Biochemist: The target is FdhD, a protein from Methanomicrobiaceae, possibly just one domain of it.

Target sequence: MTDENYAGAAEFIDAVKVTGGKSENIEDLTALEDQVTVLLNGVTVTSQVATSSNLDELGAGYVITEGLCKDVKSVHTDGNTNTVYVTSDSVTENFRKIQIKTAETQTGTSGGVESAVAATVSKRKAIATVKAPHVIESDIEIGIDDIYRATKEIISDLWVKTGGVHCSVLFREGGEIVAVMTDVGRHNTVDKVVGSAILNGIDLNKCFLGCTGRQPYGMVKKCMNAGIPIIISKAASTADGIRLARESGITLICFARGERFTVYSNPQRVRGVKTDQ

Starting minibinder: MEELLKDLEVLKKKMEEASEEYEKLVDKMKNSKDLMEIDFYSQKFENAFEDVLQAYELFVHDFKEWLEEQ

Predicted complex (target, then binder):
Amino acid sequence: MTDENYAGAAEFIDAVKVTGGKSENIEDLTALEDQVTVLLNGVTVTSQVATSSNLDELGAGYVITEGLCKDVKSVHTDGNTNTVYVTSDSVTENFRKIQIKTAETQTGTSGGVESAVAATVSKRKAIATVKAPHVIESDIEIGIDDIYRATKEIISDLWVKTGGVHCSVLFREGGEIVAVMTDVGRHNTVDKVVGSAILNGIDLNKCFLGCTGRQPYGMVKKCMNAGIPIIISKAASTADGIRLARESGITLICFARGERFTVYSNPQRVRGVKTDQ
Amino acid sequence: MEELLKDLEVLKKKMEEASEEYEKLVDKMKNSKDLMEIDFYSQKFENAFEDVLQAYELFVHDFKEWLEEQ
Repeated sequence: MTDENYAGAAEFIDAVKVTGGKSENIEDLTALEDQVTVLLNGVTVTSQVATSSNLDELGAGYVITEGLCKDVKSVHTDGNTNTVYVTSDSVTENFRKIQIKTAETQTGTSGGVESAVAATVSKRKAIATVKAPHVIESDIEIGIDDIYRATKEIISDLWVKTGGVHCSVLFREGGEIVAVMTDVGRHNTVDKVVGSAILNGIDLNKCFLGCTGRQPYGMVKKCMNAGIPIIISKAASTADGIRLARESGITLICFARGERFTVYSNPQRVRGVKTDQ
Repeated sequence: MEELLKDLEVLKKKMEEASEEYEKLVDKMKNSKDLMEIDFYSQKFENAFEDVLQAYELFVHDFKEWLEEQ
């Protein structure tokens, strides 16, 4: 596999394709996946399956979208261990809960695995105990053509060739694409576009997001924490995801494909959408 | 109708992929002593299962629209 490198997202793999009993040698473009670890201020905050590309962006975005800090001071990736080291001067109470659990674990333990377990438990608790969602106030508007374009941009030639791994595309108001990120995991693609925006000084409050993945509560919460006012997904949401979008001031658009879509919340950000049928 | 059958084909493929990841996870839970390895396969299965849910939800949405057009 030497002809193309999709920045660690995919590679060509030799394979044998069988169709109707006939064999054919091919080079098949396949998605990459690996275990990735993120530390914030020296504390392991997650270990997860991800496509091992754009790991600086993944780590920087993750700590913002999970509400662990409000800004990123530095990030670097050790590619030999797929470990992303993030620092911040603006950590939150959610991070301090993880930090406390990690300290308890390390006094008696093999810290890496138990730290990942502790981070998973804290993530579930944060979802269950959100009492007052952050309300996004943004005057960004998009047209219906922006939605149609987003549905096209998230289905790129790469995704057709790889069999449909997830993609997120971040657009600035006016339609400029500012990040395109791919991953085997839908939530990782959001972390990566958020991280890209943070590292490049892009104001997420003036952006809209196109993505391939489902929008349950946790995905909408990532956008709430990041300050993204508009989500366009080709997939479904859930009752709790829609509720959060409404409460947090997010325009949530789902089942977006072709010239079809459903607006679940805050339709005033979409020009040409009429309500009160 | 062709769109609905395509949705079902995607759903079937995703179910097969999730079944494969399920078997890998079970094997690691039985035979591995490495908790990080078990967690890795647990997350791979989670990703595969989320794709099943996505394909199913799209089929249901399209099926409802098709019924309304009849």

What is the site like?

Structural biologist: The binder's second helix runs from a patch formed by target D34, Q35 and V49, past the basic R186 and R214, to F255, R257 and R260. Every structure and binding outcome here is a prediction from a modelled interface, not a measurement.

Biochemist: The first step makes the edits M36W and Q54D in that helix. What happens?

Structural biologist: The pair is expected to reduce affinity. Binder residue 36 shifts from target V113 to S47. D54 forms salt bridges with target R186 and R214, but gives up the glutamine's hydrogen bond to the T212 backbone and its contact with A235. Binder E50 also loses its bridge to R186, so the new charge may partly compete with an existing one.

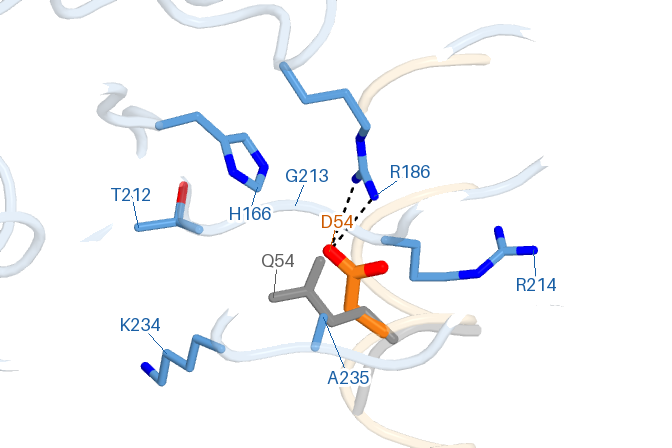
Q54D near target R186, T212, R214 and A235, with the old side chain gray, the new one orange and target residues blue. In every panel, a dashed line is a polar contact in that particular model; the text follows the consensus of the predictions, so the two can differ.

Biochemist: Back on the starting design, what about E50D with D51N?

Structural biologist: These are predicted to stabilize the complex, and they become the running best. The shorter D50 still pairs with target R186 and R214. N51 keeps the hydrogen bond to target H166, adds bonds to W159 and the G163 backbone, and lies against W159. The binder's first helix joins in: V10 meets W159, while K13 and K14 bond to the backbone of target V160 and W159. A neutral amide plausibly suits this aromatic neighbourhood better than an acid, though the edits' effects cannot be separated.

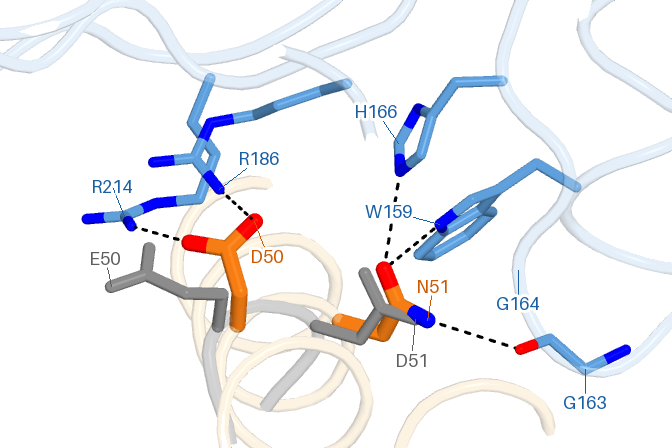
D51N and E50D with target W159, G163, H166, R186 and R214.

Biochemist: Building on that, how do A55F and L58S fare?

Structural biologist: Expected affinity falls. F55 reaches target W159, which alanine only grazed, but binder V10, K13 and K14 lose their contacts with W159 and V160. The small S58 also gives up leucine's packing against target R257. The new ring may crowd out the first helix.

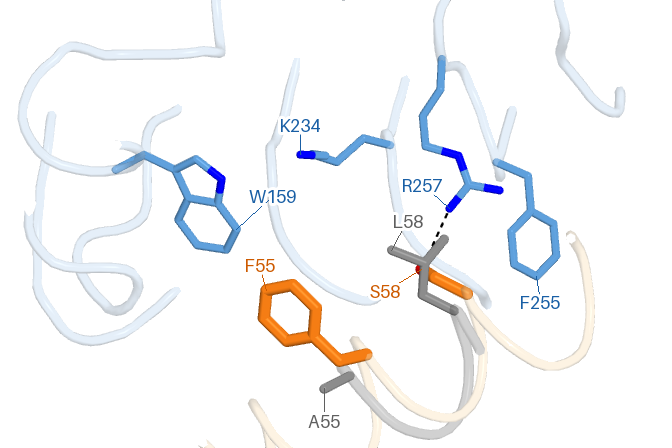
L58S and A55F beside target W159, K234, F255 and R257.

Biochemist: And F40E with D50V?

Structural biologist: They are predicted to destabilize the complex severely. Binder F40 covers target D34, Q35 and V49, whereas glutamate touches only Q35. V50 cannot form salt bridges and hardly reaches target R186 or R214. Losing nonpolar cover and charge pairing together probably explains the size of the drop.

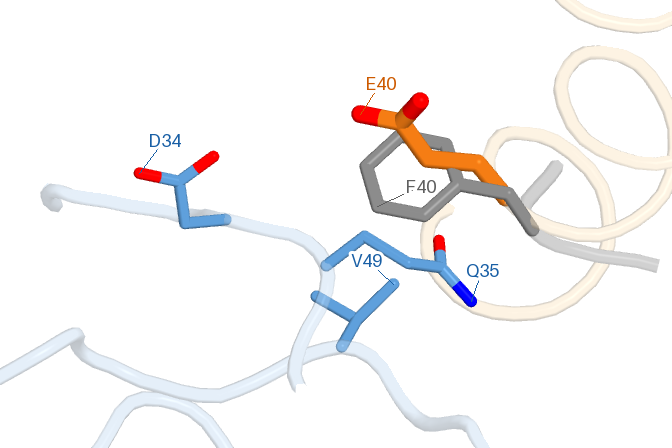
F40E facing target D34, Q35 and V49.

Biochemist: What comes of M36Q and L53Y?

Structural biologist: The pair should reduce affinity, by the prediction. In the running best, M36 rests on target A116; glutamine sits on V113 instead. Y53 lies against target R214 as leucine does, and binder D50 no longer packs against R186. These small shifts offer no clear explanation.

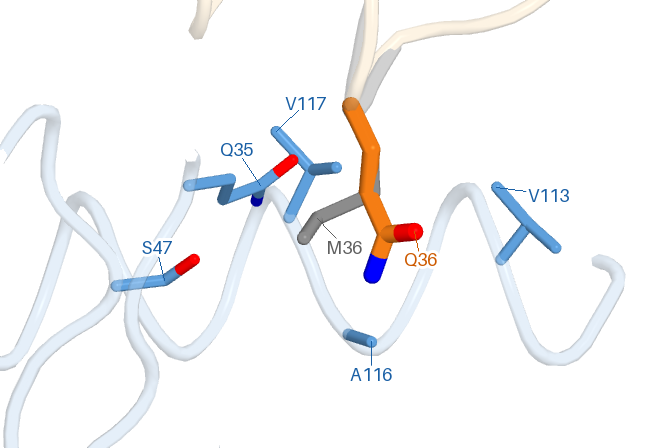
M36Q near target V113, A116 and V117.

Biochemist: Next is K13Y, in the first helix, with F40H.

Structural biologist: A less stable complex is predicted. Y13 has no lasting target contact, so the bond to the V160 backbone goes, and binder V10 and K14 leave W159. H40 still touches target D34 and V49 and hydrogen-bonds to Q35, but that evidently does not offset the losses.

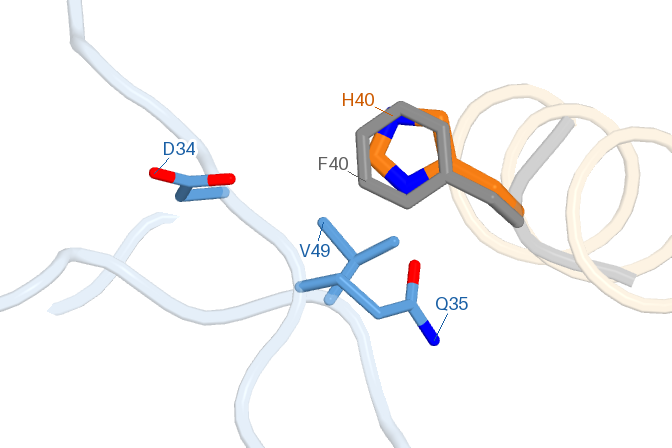
F40H with target D34, Q35 and V49.

Biochemist: How about N51H and E69A?

Structural biologist: Affinity is expected to drop. Binder residue 69 makes no lasting target contact in either form, which points toward position 51. Histidine settles against target G164 and H166, bonding to the G164 backbone but losing asparagine's hydrogen bonds. The first helix also loses its hold on W159 and V160, suggesting that N51 helps organize this corner.

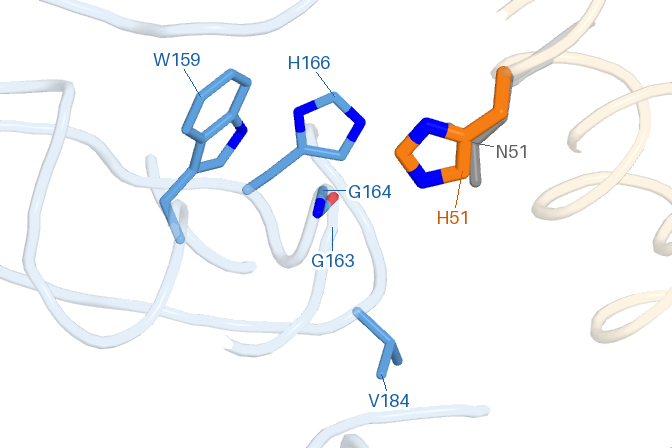
N51H among target W159, G163, G164 and H166.

Biochemist: What do D39S and K44H do?

Structural biologist: Together they are predicted to destabilize the complex. Binder D39 forms a salt bridge with target R124, while serine finds no steady partner. H44 still touches target E33 and V49, but a hydrogen bond replaces lysine's salt bridge to E33. Weaker charge complementarity is the likely cost.

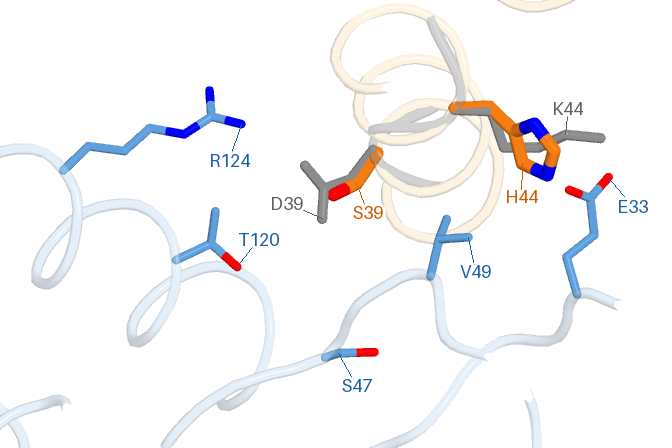
K44H and D39S with target E33, V49 and R124.

Biochemist: And F40T combined with D50Y?

Structural biologist: Lower affinity is expected. T40 bonds to target Q35 and touches V49, but leaves D34. Y50 makes little contact with target R186 and R214, much like valine earlier. Those arginines seem to prefer an acid to an uncharged group, small or large.

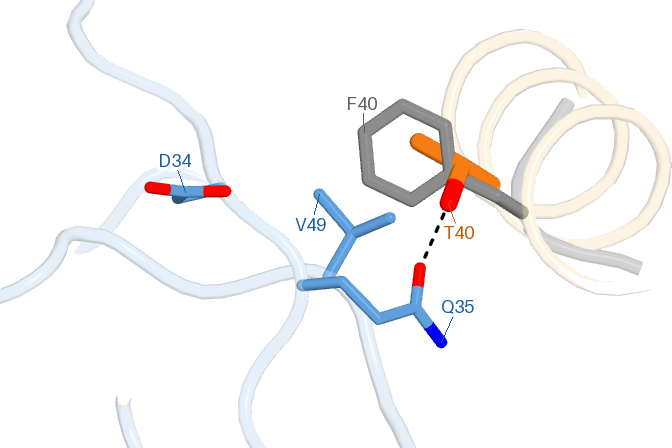
F40T opposite target D34, Q35 and V49.

Biochemist: What is the outlook for K13L and Q43R?

Structural biologist: This step is predicted to destabilize the complex. Leucine, like tyrosine, loses binder K13's bond to target V160, and V10 and K14 again part from W159. R43 keeps glutamine's packing on target Q48 and V49 and its bond to the S47 backbone, but not the bond to V49. An amide, which both donates and accepts hydrogen bonds, may match that strand better.

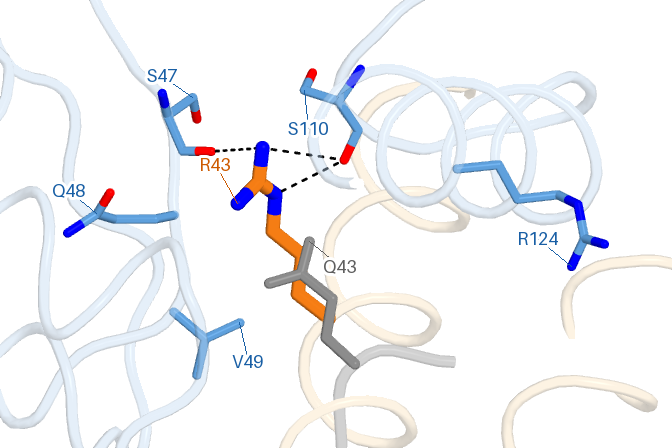
Q43R alongside target S47, Q48 and V49.

Biochemist: Suppose F40E is paired with L53Y?

Structural biologist: That is expected to reduce affinity sharply. E40 puts negative charge close to target D34 and leaves V49, and binder K44 loses its salt bridge to E33. Y53 stays on target R214. L53Y cost less when paired with M36Q, and the large drops so far share F40E, so an acid beside this acidic patch is the likelier cause.

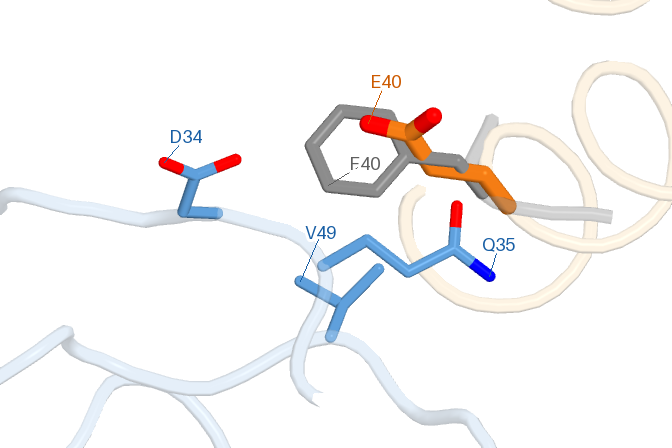
F40E next to target D34, Q35 and V49.

Biochemist: What about D39Y and Q54S?

Structural biologist: The prediction is reduced affinity. Y39 trades the salt bridge with target R124 for packing on T120. S54 still touches target W159 and R214 but loses A235 and the T212 backbone bond. Aspartate lost these too, so glutamine's length probably matters.

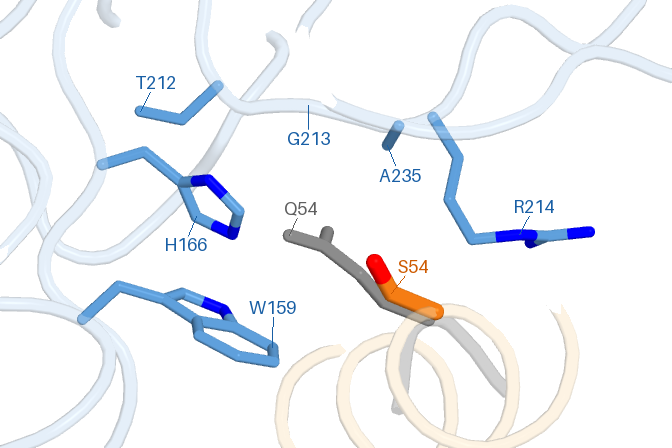
Q54S with target W159, T212, R214 and A235.

Biochemist: And F40W with D50E?

Structural biologist: They are predicted to destabilize the complex. W40 keeps phenylalanine's contacts and adds target E33, while E50 retains the salt bridges to R186 and R214. The contacts do not account for this result.

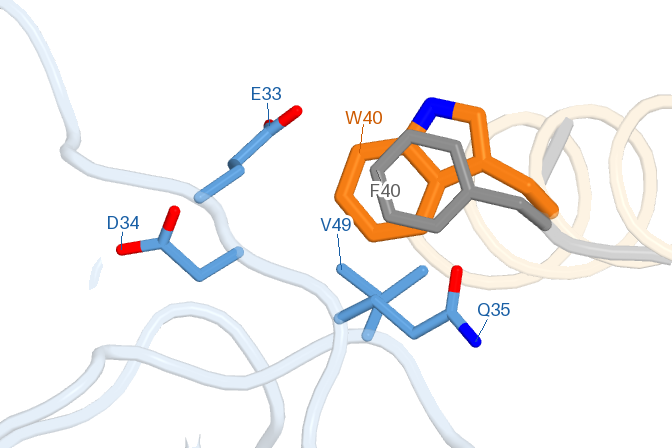
F40W against target E33, D34, Q35 and V49.

Biochemist: What happens with M36R and N47Y?

Structural biologist: This pair is expected to enhance affinity and is carried forward. Binder N47 only skims target V49, V184 and G185. Tyrosine packs against these and H187, and hydrogen-bonds to H187 and the V49 backbone. R36 moves from target A116 to Q35 and V113, while binder D39 loses its bridge to R124. Filling the space at 47 with a ring that can also hydrogen-bond is a plausible reason, though R36 may contribute.

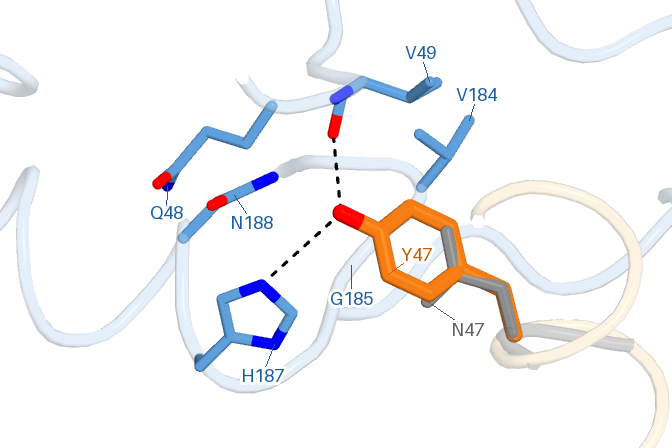
N47Y among target V49, V184, G185 and H187.

Biochemist: Which design is best overall?

Structural biologist: The one carrying M36R, N47Y, E50D and D51N. It is predicted to form a far more stable complex than the start, with a confidently modelled interface.

Final sequence: MEELLKDLEVLKKKMEEASEEYEKLVDKMKNSKDLREIDFYSQKFEYAFDNVLQAYELFVHDFKEWLEEQ

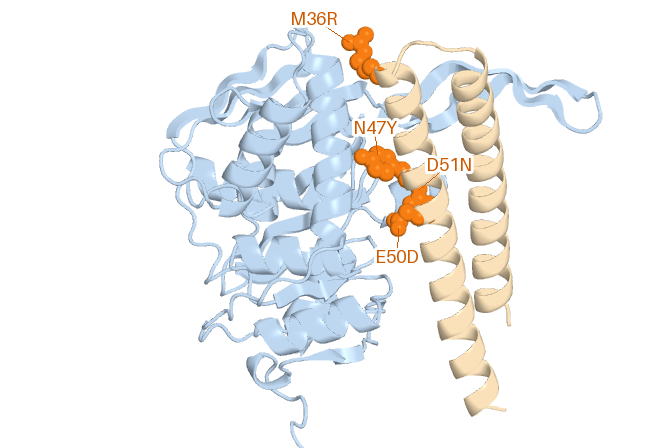
The whole final complex, with the target pale blue, the binder pale orange and side chains that differ from the start as orange spheres.

Biochemist: So what does this target want from a binder?

Structural biologist: The predictions favor phenylalanine at binder 40 and tyrosine at 47 around target V49, with Q43 bonding to the strand's backbone and K44 pairing with E33. They favor an acid at 50 for target R186 and R214, asparagine at 51 by W159 and H166, and glutamine at 54 to reach T212. Binder V10, K13 and K14 hold the region around target W159, L58 covers F255 and R257, and arginine suits 36 alongside Y47.

Since edits came in pairs, single-position preferences remain inferences. The predictions argue most strongly against an acid at 40. They also disfavor uncharged residues at 50, shorter side chains at 54, and changes at 13, 51 or 55 that pull the first helix off W159.